# A minibinder against an iron-containing redox enzyme family protein

The surface covered by the binder was helical, with a tryptophan and small nonpolar side chains lying among charged residues, many of them arginines. It belonged to an iron-containing redox enzyme family protein from unclassified Gemmatimonadota, and the sequence shown may be just one domain. All structures and outcomes here are computed predictions, not measurements.

Target: MPLQLAPSRGRDRLGGSSQPLERALEGAIMSVQVTPHPAWVAELDATLEPHREAILDTPVIVHASENALINGKIQDFLVAFYPIIRDFPQWLQMLLDRSPEDGKVFFRDNIRVERRHDAMWRAMGDGFNVPRARFQTPEPMIDEVKEFHAYLTEMCRTAPFGEAVSATNYAVEGVAQKISEKALRGLAKNVKIGPRGRWWLEEHAKYDDEHPIHALEIIKGCVQRGEAPKAVTQAAQKSLSYMREAMVATYE

Starting 65-residue minibinder: SAEEALRAFARANGLDFFDVKAFYKYYKLYGPREAAELLKGEVADPALRERILAFFRRVFEDENR

This is the structural model for those sequences.
């Protein structure tokens, strides 16, 4: 069962949400009941499963699961894929800005979570001995990362809301837990990367169940309001295809 | 326990418990100087930042006694 979040933040940017109402809304979102799933949800997941499996079978994840990562390749992967991690809160902000009121608490919480994940990714870089300058002075995105980045940006900016949430929260966040579980099968044994190298993976292996569940309820609401289940499904499917191509290309 | 102390501190200061937990993990991995730099981007109020760092020092010292 998902746990309700602790009280809201204090008087600063993180504490700017310390108002009792925001805390209550965060708790209400965490306790929102899962409604019965329409048949198209099973079809959505059946369509996505081969794409999720293809992501889990990419060389970077397979090598991680065998504790057999190639040092220069993993270093290049962590830097080249970083723009997706770095900019995910910005895509969620686009969704927050146009979200119906009943979704705003979810996106506010998700933005905060994803901001924390930036530091965890860079800590993973430290674990694999990536020079910090490589994260601080951005390298040009390779084409496959550019295409994935552009897709998520365009979806969050202009696509029908349910398609955008499907492509971002349901697709990308929804596969992160499985990625992390598989990678940790090998990397939990890797003493050289230490706690810094495992932090991002450990957080994603345990945390992601709540966000995809809530994202799916938001998407179901969008379909009830007239969005097509096929379009929602295609948006997520395309997102996972871009993600797979970026993951393959960045681990060269 | 450190987790109980983090939860109580978060509640007393109107902070999100999972934020405080992540900041403390960062403090442990990188030390107080780097944690202070992280907090400049995460916590606008300088007085609150100082309270957080002082609290983390106490919790860290208790854990490593």
């Amino acid at each position: 069962m998902p746990l309700q979040l602790a009280p809201s933040r204090g008087r600063d940017r993180l504490g700017g949400s310390s108002q009792p109402l925001e805390r209550a809304l965060e708790g209400a979102i965490m306790s929102v009941q899962v409604t019965p799933h329409p048949a198209w949800v099973a079809e959505l997941d059946a369509t996505l499963e081969p794409h999720r499996e293809a992501i889990l079978d990419t060389p970077v994840i397979v090598h991680a699961s065998e504790n057999a990562l190639i040092n220069g390749k993993i270093q290049d992967f962590l830097v080249a894929f970083y723009p997706i991690i770095r900019d995910f809160p910005q895509w969620l902000q686009m969704l927050l800005d146009r979200s119906p009121e009943d979704g705003k608490v979810f996106f506010r919480d998700n933005i905060r979570v994803e901001r924390r994940h930036d530091a965890m990714w860079r800590a993973m870089g430290d674990g694999f001995n990536v020079p910090r300058a490589r994260f601080q002075t951005p390298e040009p995105m390779i084409d496959e990362v550019k295409e994935f980045h552009a897709y998520l940006t365009e979806m969050c900016r202009t696509a029908p809301f349910g398609e955008a949430v499907s492509a971002t929260n349901y697709a990308v966040e929804g596969v992160a837990q499985k990625i992390s579980e598989k990678a940790l099968r090998g990397l939990a044994k890797n003493v050289k990367i230490g706690p810094r190298g495992r932090w991002w993976l450990e957080e994603h292996a345990k945390y992601d169940d709540e966000h995809p569940i809530h994202a799916l309820e938001i998407i179901k609401g969008c379909v009830q309001r007239g969005e097509a289940p096929k379009a929602v499904t295609q948006a997520a499917q395309k997102s996972l295809s871009y993600m797979r191509e970026a993951m393959v290309a960045t681990y060269e | 326990s450190a987790e109980e102390a983090l939860r109580a501190f978060a509640r007393a200061n109107g902070l999100d418990f999972f934020d405080v937990k992540a900041f403390y993990k960062y403090y442990k991995l990188y030390g107080p100087r780097e944690a202070a730099e992280l907090l400049k981007g995460e916590v606008a109020d300088p007085a609150l930042r100082e309270r957080i760092l002082a609290f983390f020092r106490r919790v860290f010292e208790d854990e490593n006694r």

The binder's second helix made most of the initial contacts. Its Asp19 formed a salt bridge with target Arg116, while Lys25, Tyr26 and Leu29 gathered around target Trp199, and Tyr30 hydrogen-bonded to target Asp126. From the third helix, Glu34 paired with target Arg132. Each trial swapped binder residues in the current lead, initially this design, and was judged against it.

## Trial 1: F18E

My guess from the model was that F18E left binding about unchanged. Phe18, in the second helix, had rested against target Leu5, whereas the glutamate only grazed target Arg116. The binder moved a little, and its Asp16 gained a salt bridge to that arginine, perhaps offsetting the lost hydrophobic contact. The starting design remained the lead.

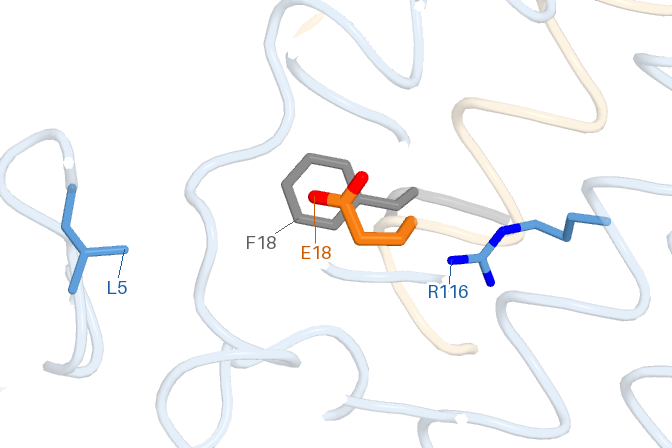
F18E near target Leu5 and Arg116, with the old side chain in gray, the new one in orange and target residues in blue. In every panel, a dashed line is a polar contact in that particular model; the text counts only contacts that most of the models share.

## Trial 2: F18E + A22F

Where F18E + A22F was made, predicted affinity climbed sharply. Ala22, in the second helix, had reached only target Arg116, but phenylalanine also met Ala119, Met120 and Trp199. Glu18 brushed target Arg23 and Arg116, and the repositioned binder no longer held Asp16 close to the like charge of target Asp109.

Since F18E alone had been neutral, the gain pointed to Phe22, whose ring probably filled a hydrophobic space that alanine left open. Both swaps were carried forward.

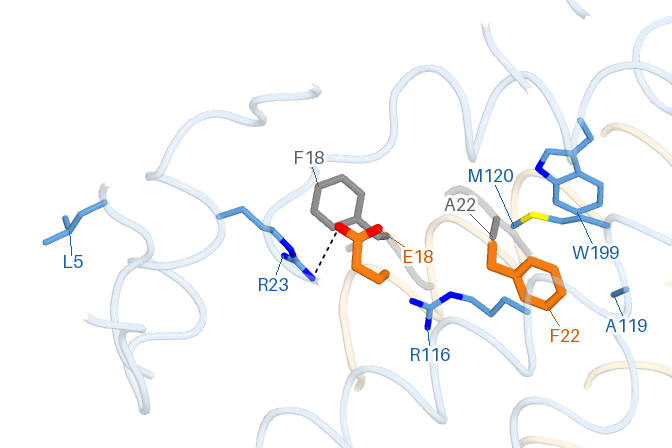
F18E + A22F, with target Leu5, Arg23, Arg116, Ala119, Met120 and Trp199.

## Trial 3: D16L + E34K

The model flagged D16L + E34K for a large loss of affinity. In the current lead, the loop residue Asp16 formed a salt bridge with target Arg112; leucine kept the contact without the charge pairing. Lys34 put a positive charge beside target Arg132, replacing attraction with likely repulsion. Binder Glu42 found a salt bridge to target Arg116, evidently too little compensation. Either swap could have done the damage, and neither was kept.

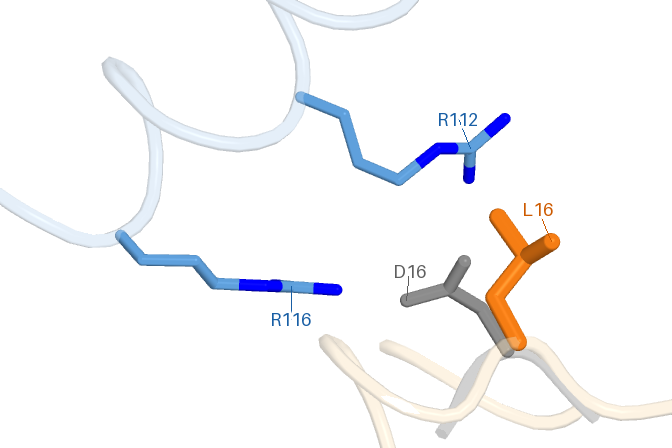
D16L, with target Arg112 and Arg116.

## Trial 4: F17I + K25L

The modelled interaction of the F17I + K25L variant lost strength against the current lead. Both positions lay in the second helix. Neither residue at 17 touched the target consistently, and Leu25 lay against target Trp199 as lysine had. Lysine's charge may have suited the aromatic ring, or isoleucine may have disturbed the helix, but the contacts did not settle it. The pair was dropped.

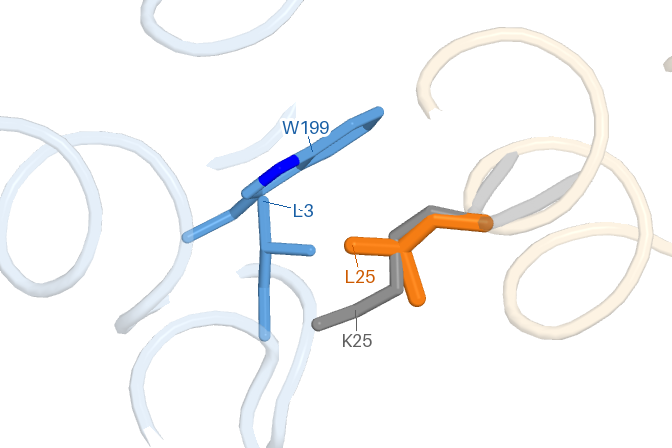
K25L, with target Leu3 and Trp199 and the old binder superimposed on the new pose.

## Trial 5: F17H + Y26F

F17H + Y26F had essentially no effect on predicted binding. Position 17 again made no lasting contact. Phe26 preserved the tyrosine's contact with target Trp199 and also reached target Leu3, suggesting that the ring could do the job without its hydroxyl. The lead stayed as it was.

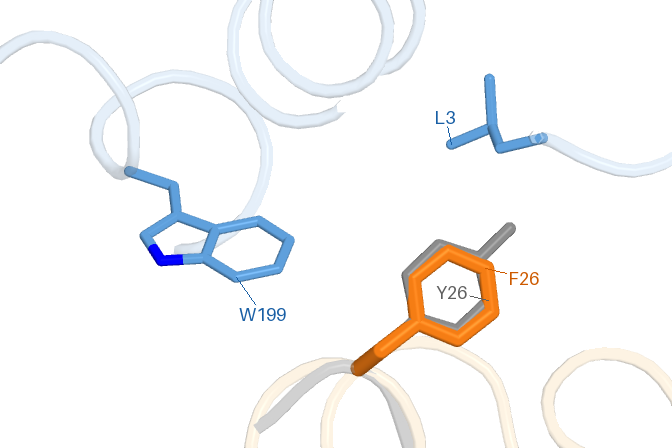
Y26F, with target Leu3 and Trp199 and the old binder overlaid on the new pose.

## Trial 6: F22V + L29M

Compared with the current lead, F22V + L29M produced much looser binding in the model. Valine still touched target Arg116, Met120 and Trp199 but no longer reached Ala119. Met29 retained leucine's contacts with target Pro195, Arg196 and Trp199, including the backbone hydrogen bond to Arg196. Elsewhere, binder Lys25 gained a salt bridge to target Glu202, and Asp16 lost its packing against target Arg112.

I suspected the smaller side chain at 22, given how alanine had fared there, although the more flexible methionine could have contributed. Both swaps were discarded.

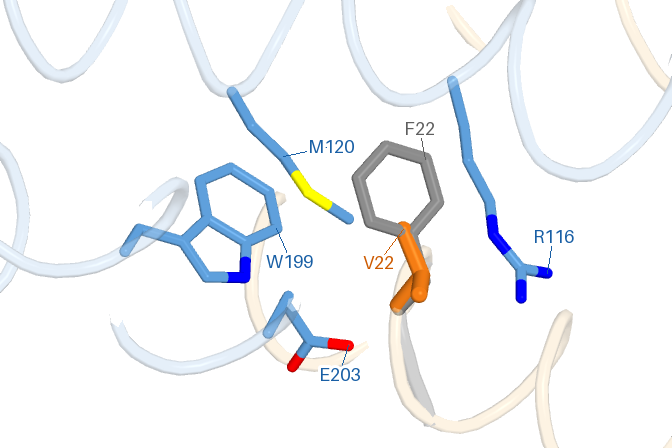
F22V among target Arg116, Met120, Trp199 and Glu203, with the old binder superimposed on the new pose.

## Trial 7: D16Q + Y30E

My reading of the prediction was that D16Q + Y30E weakened binding severely. The model could not place this variant reliably, so its contacts were unknown. Glutamine removed the charge that had paired with target Arg112. Tyr30 had lain against target Ala123, Asp126 and Arg196 and hydrogen-bonded to Asp126, so glutamate would have traded a ring for an acid beside another acid. Both were plausible causes, and neither swap was kept.

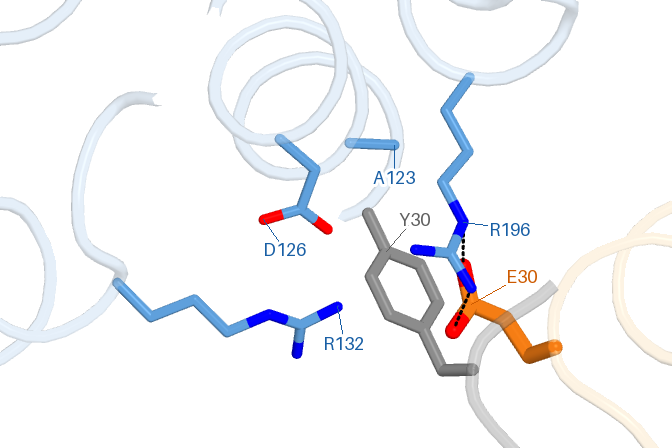
Y30E, with target Ala123, Asp126, Arg132 and Arg196.

## Trial 8: E42W

With E42W in place, the binder's predicted affinity climbed. Glu42, in the third helix, had made no consistent contact in the lead, whereas tryptophan settled against target Arg115 and Arg116. As the binder adjusted, its Gly41 backbone gained a hydrogen bond to Arg115. A broad indole suits arginine's flat charged head and aliphatic stem, which probably explained the gain. This variant became the current lead.

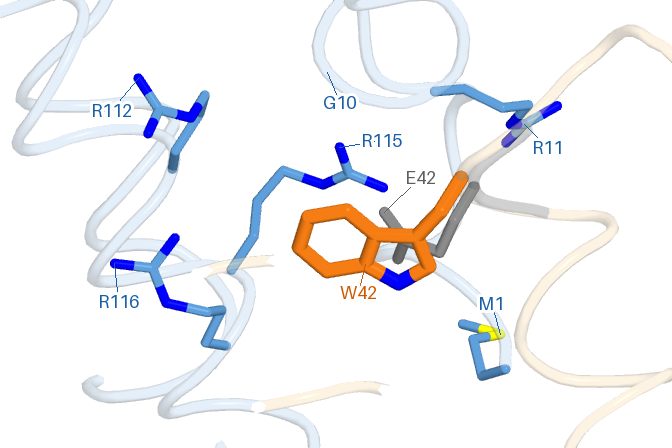
E42W near target Arg112, Arg115 and Arg116, with the old binder overlaid on the new pose.

## Trial 9: G41A

The model flagged G41A as probably neutral for affinity. Despite a small displacement of the binder, alanine kept the hydrogen bond to target Arg115. That bond came from the backbone, so the added methyl apparently had little to offer. Gly41 stayed.

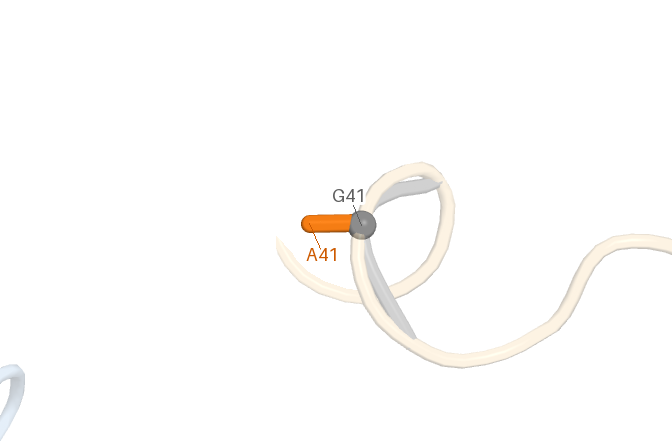
G41A, with the old binder superimposed on the new pose and no target residue near enough to draw.

## Trial 10: K40R

The K40R variant was predicted to keep the strength of the current lead. Neither basic side chain at this third-helix position engaged the target consistently. The binder adopted a different pose, which the contacts did not explain, and the swap was not taken up.

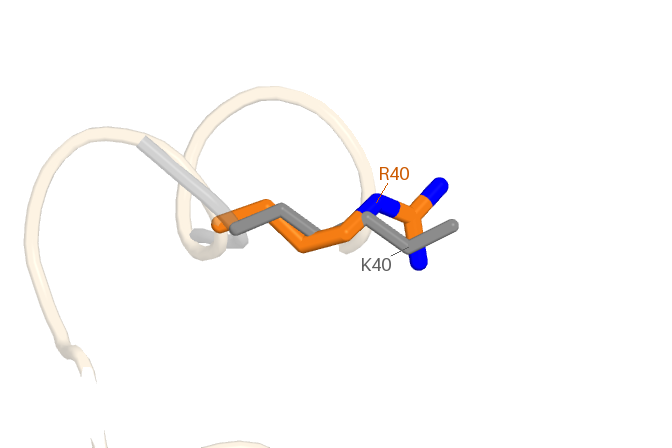
K40R, with no target residue within drawing range.

## Trial 11: R7Q + K40F

R7Q + K40F made no real difference to computed binding. Position 7, in the first helix, and position 40 both lacked lasting target contacts before and after. Removing these positive charges might have helped against an arginine-rich surface, but they were presumably too remote. The lead was unchanged.

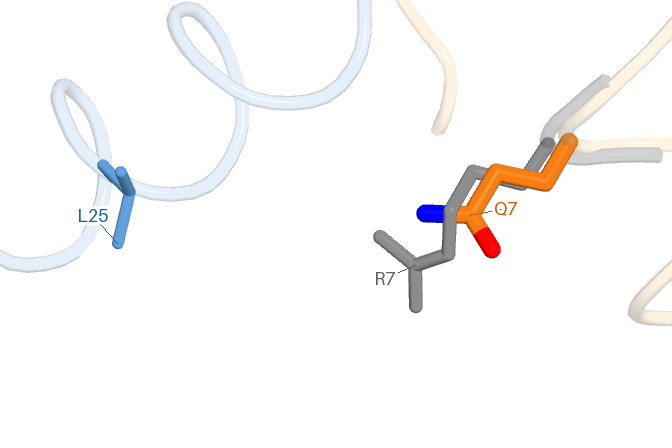
R7Q, with target Leu25.

## Trial 12: V43L

Set against the current lead, V43L gave equivalent predicted binding. This loop position followed directly after Trp42, yet neither valine nor the longer leucine found a stable partner on the target. Val43 was retained.

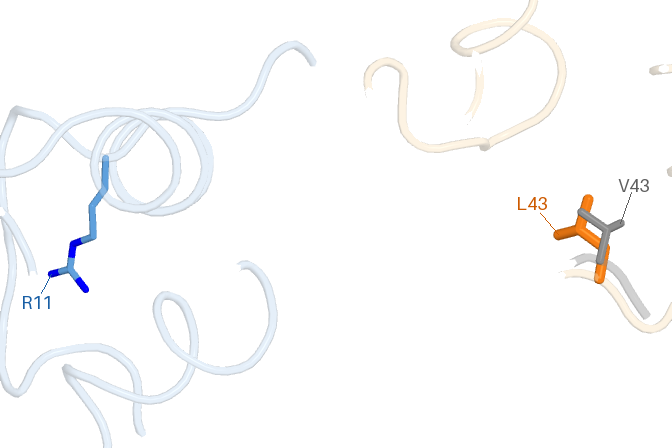
V43L, with target Arg11.

## Trial 13: K40G

My guess from the model was that K40G left binding where it had been. Glycine, like lysine, made no persistent contact. With arginine, phenylalanine and now glycine all tolerated, the side chain at 40 seemed to matter little to the interface. Lys40 stayed.

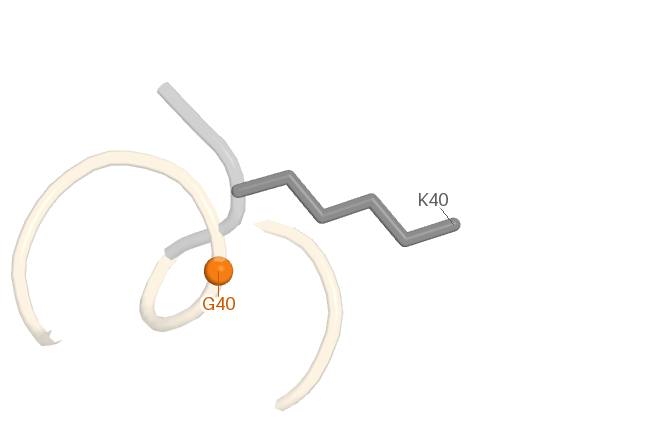
K40G, with no target residue close enough to show.

## Trial 14: A44S

Where A44S was made, modelled affinity was preserved. Alanine in this loop had no regular contact with the target, and serine's hydroxyl found no dependable partner there either. The swap was not carried forward.

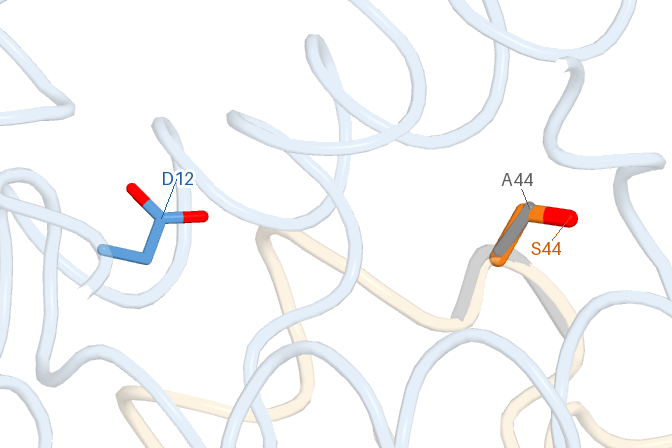
A44S, with target Asp12.

## Trial 15: Y26F + E34T

The model flagged Y26F + E34T for a steep fall in affinity. Phe26 still lay against target Trp199, but the short, neutral threonine lost Glu34's salt bridge to target Arg132 and made no lasting contact in its place. Since Y26F had been tolerated alongside F17H, the missing salt bridge was the likelier cause. The pair was set aside.

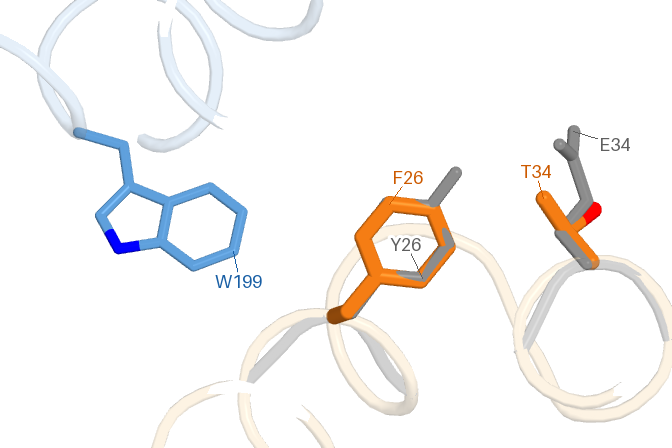
Y26F + E34T, with target Trp199 and the old binder overlaid on the new pose.

## Trial 16: Y26F

With Y26F alone, the predicted interaction kept the strength of the current lead. Phenylalanine met target Trp199 just as tyrosine had. This placed the previous trial's loss on E34T and supported the view that target Arg132 needed an acidic partner. Tyr26 was retained.

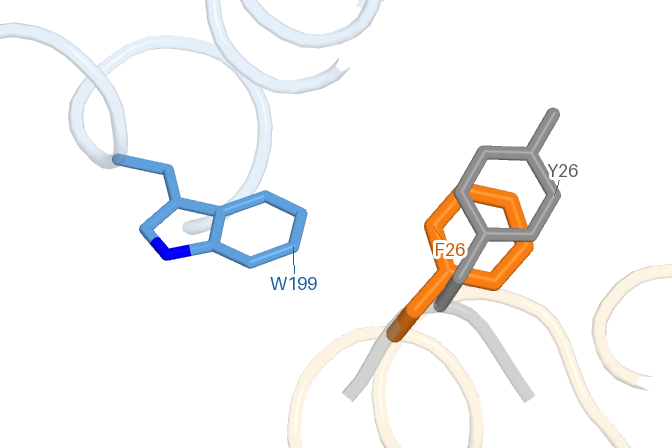
Y26F beside target Trp199.

## Trial 17: G14L + L15D

G14L + L15D greatly weakened predicted binding. Neither loop position had contacted the target consistently, and afterwards only Asp15 grazed target Arg13, Leu14, Gly15 and Ser17. Those contacts did not explain the loss. Glycine may have permitted a tight turn, or the binder's Leu15 may have supported its core, so that the swaps disturbed the loop presenting Asp16. Neither was kept.

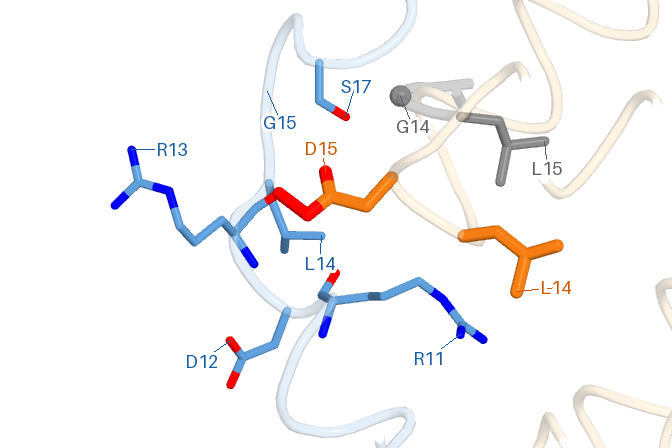
G14L + L15D, with target Arg11, Asp12, Arg13, Leu14, Gly15 and Ser17.

## The final design

The best design came from trial 8 and carried F18E + A22F + E42W. It was predicted to bind far better than the starting design, with a confidently modelled interface.

Final binder: SAEEALRAFARANGLDFEDVKFFYKYYKLYGPREAAELLKGWVADPALRERILAFFRRVFEDENR

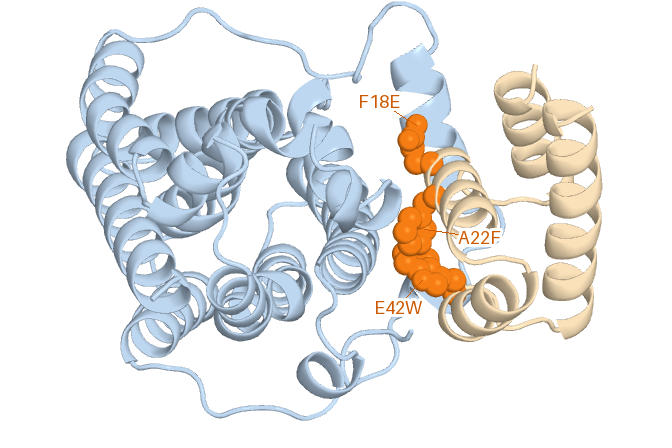
The whole final complex, with the target in pale blue, the binder in pale orange and side chains that differ from the start as orange spheres.

## What this target wants from a binder

The predictions favored a large aromatic at binder position 22, against target Arg116, Ala119, Met120 and Trp199, and tryptophan at 42, against target Arg115 and Arg116. They also favored an acid at 34 to pair with target Arg132. Position 26 accepted either tyrosine or phenylalanine beside target Trp199.

Other binder residues looked worth keeping, although none was tested alone. Asp16 paired with target Arg112, and Asp19 with both Arg112 and Arg116. Lys25 and Leu29 lay against target Trp199, Leu29 also met Pro195 and Arg196, and Tyr30 combined ring contacts with a hydrogen bond to target Asp126. Binder positions 7, 18, 40, 41, 43 and 44 tolerated the swaps tried, without a predicted gain.

The predictions argued against a small side chain at 22 and against losing the negative charge at 34. On the less certain evidence of paired swaps, they also discouraged neutralizing Asp16, putting an acid at 30 and altering the binder's Gly14 and Leu15 loop.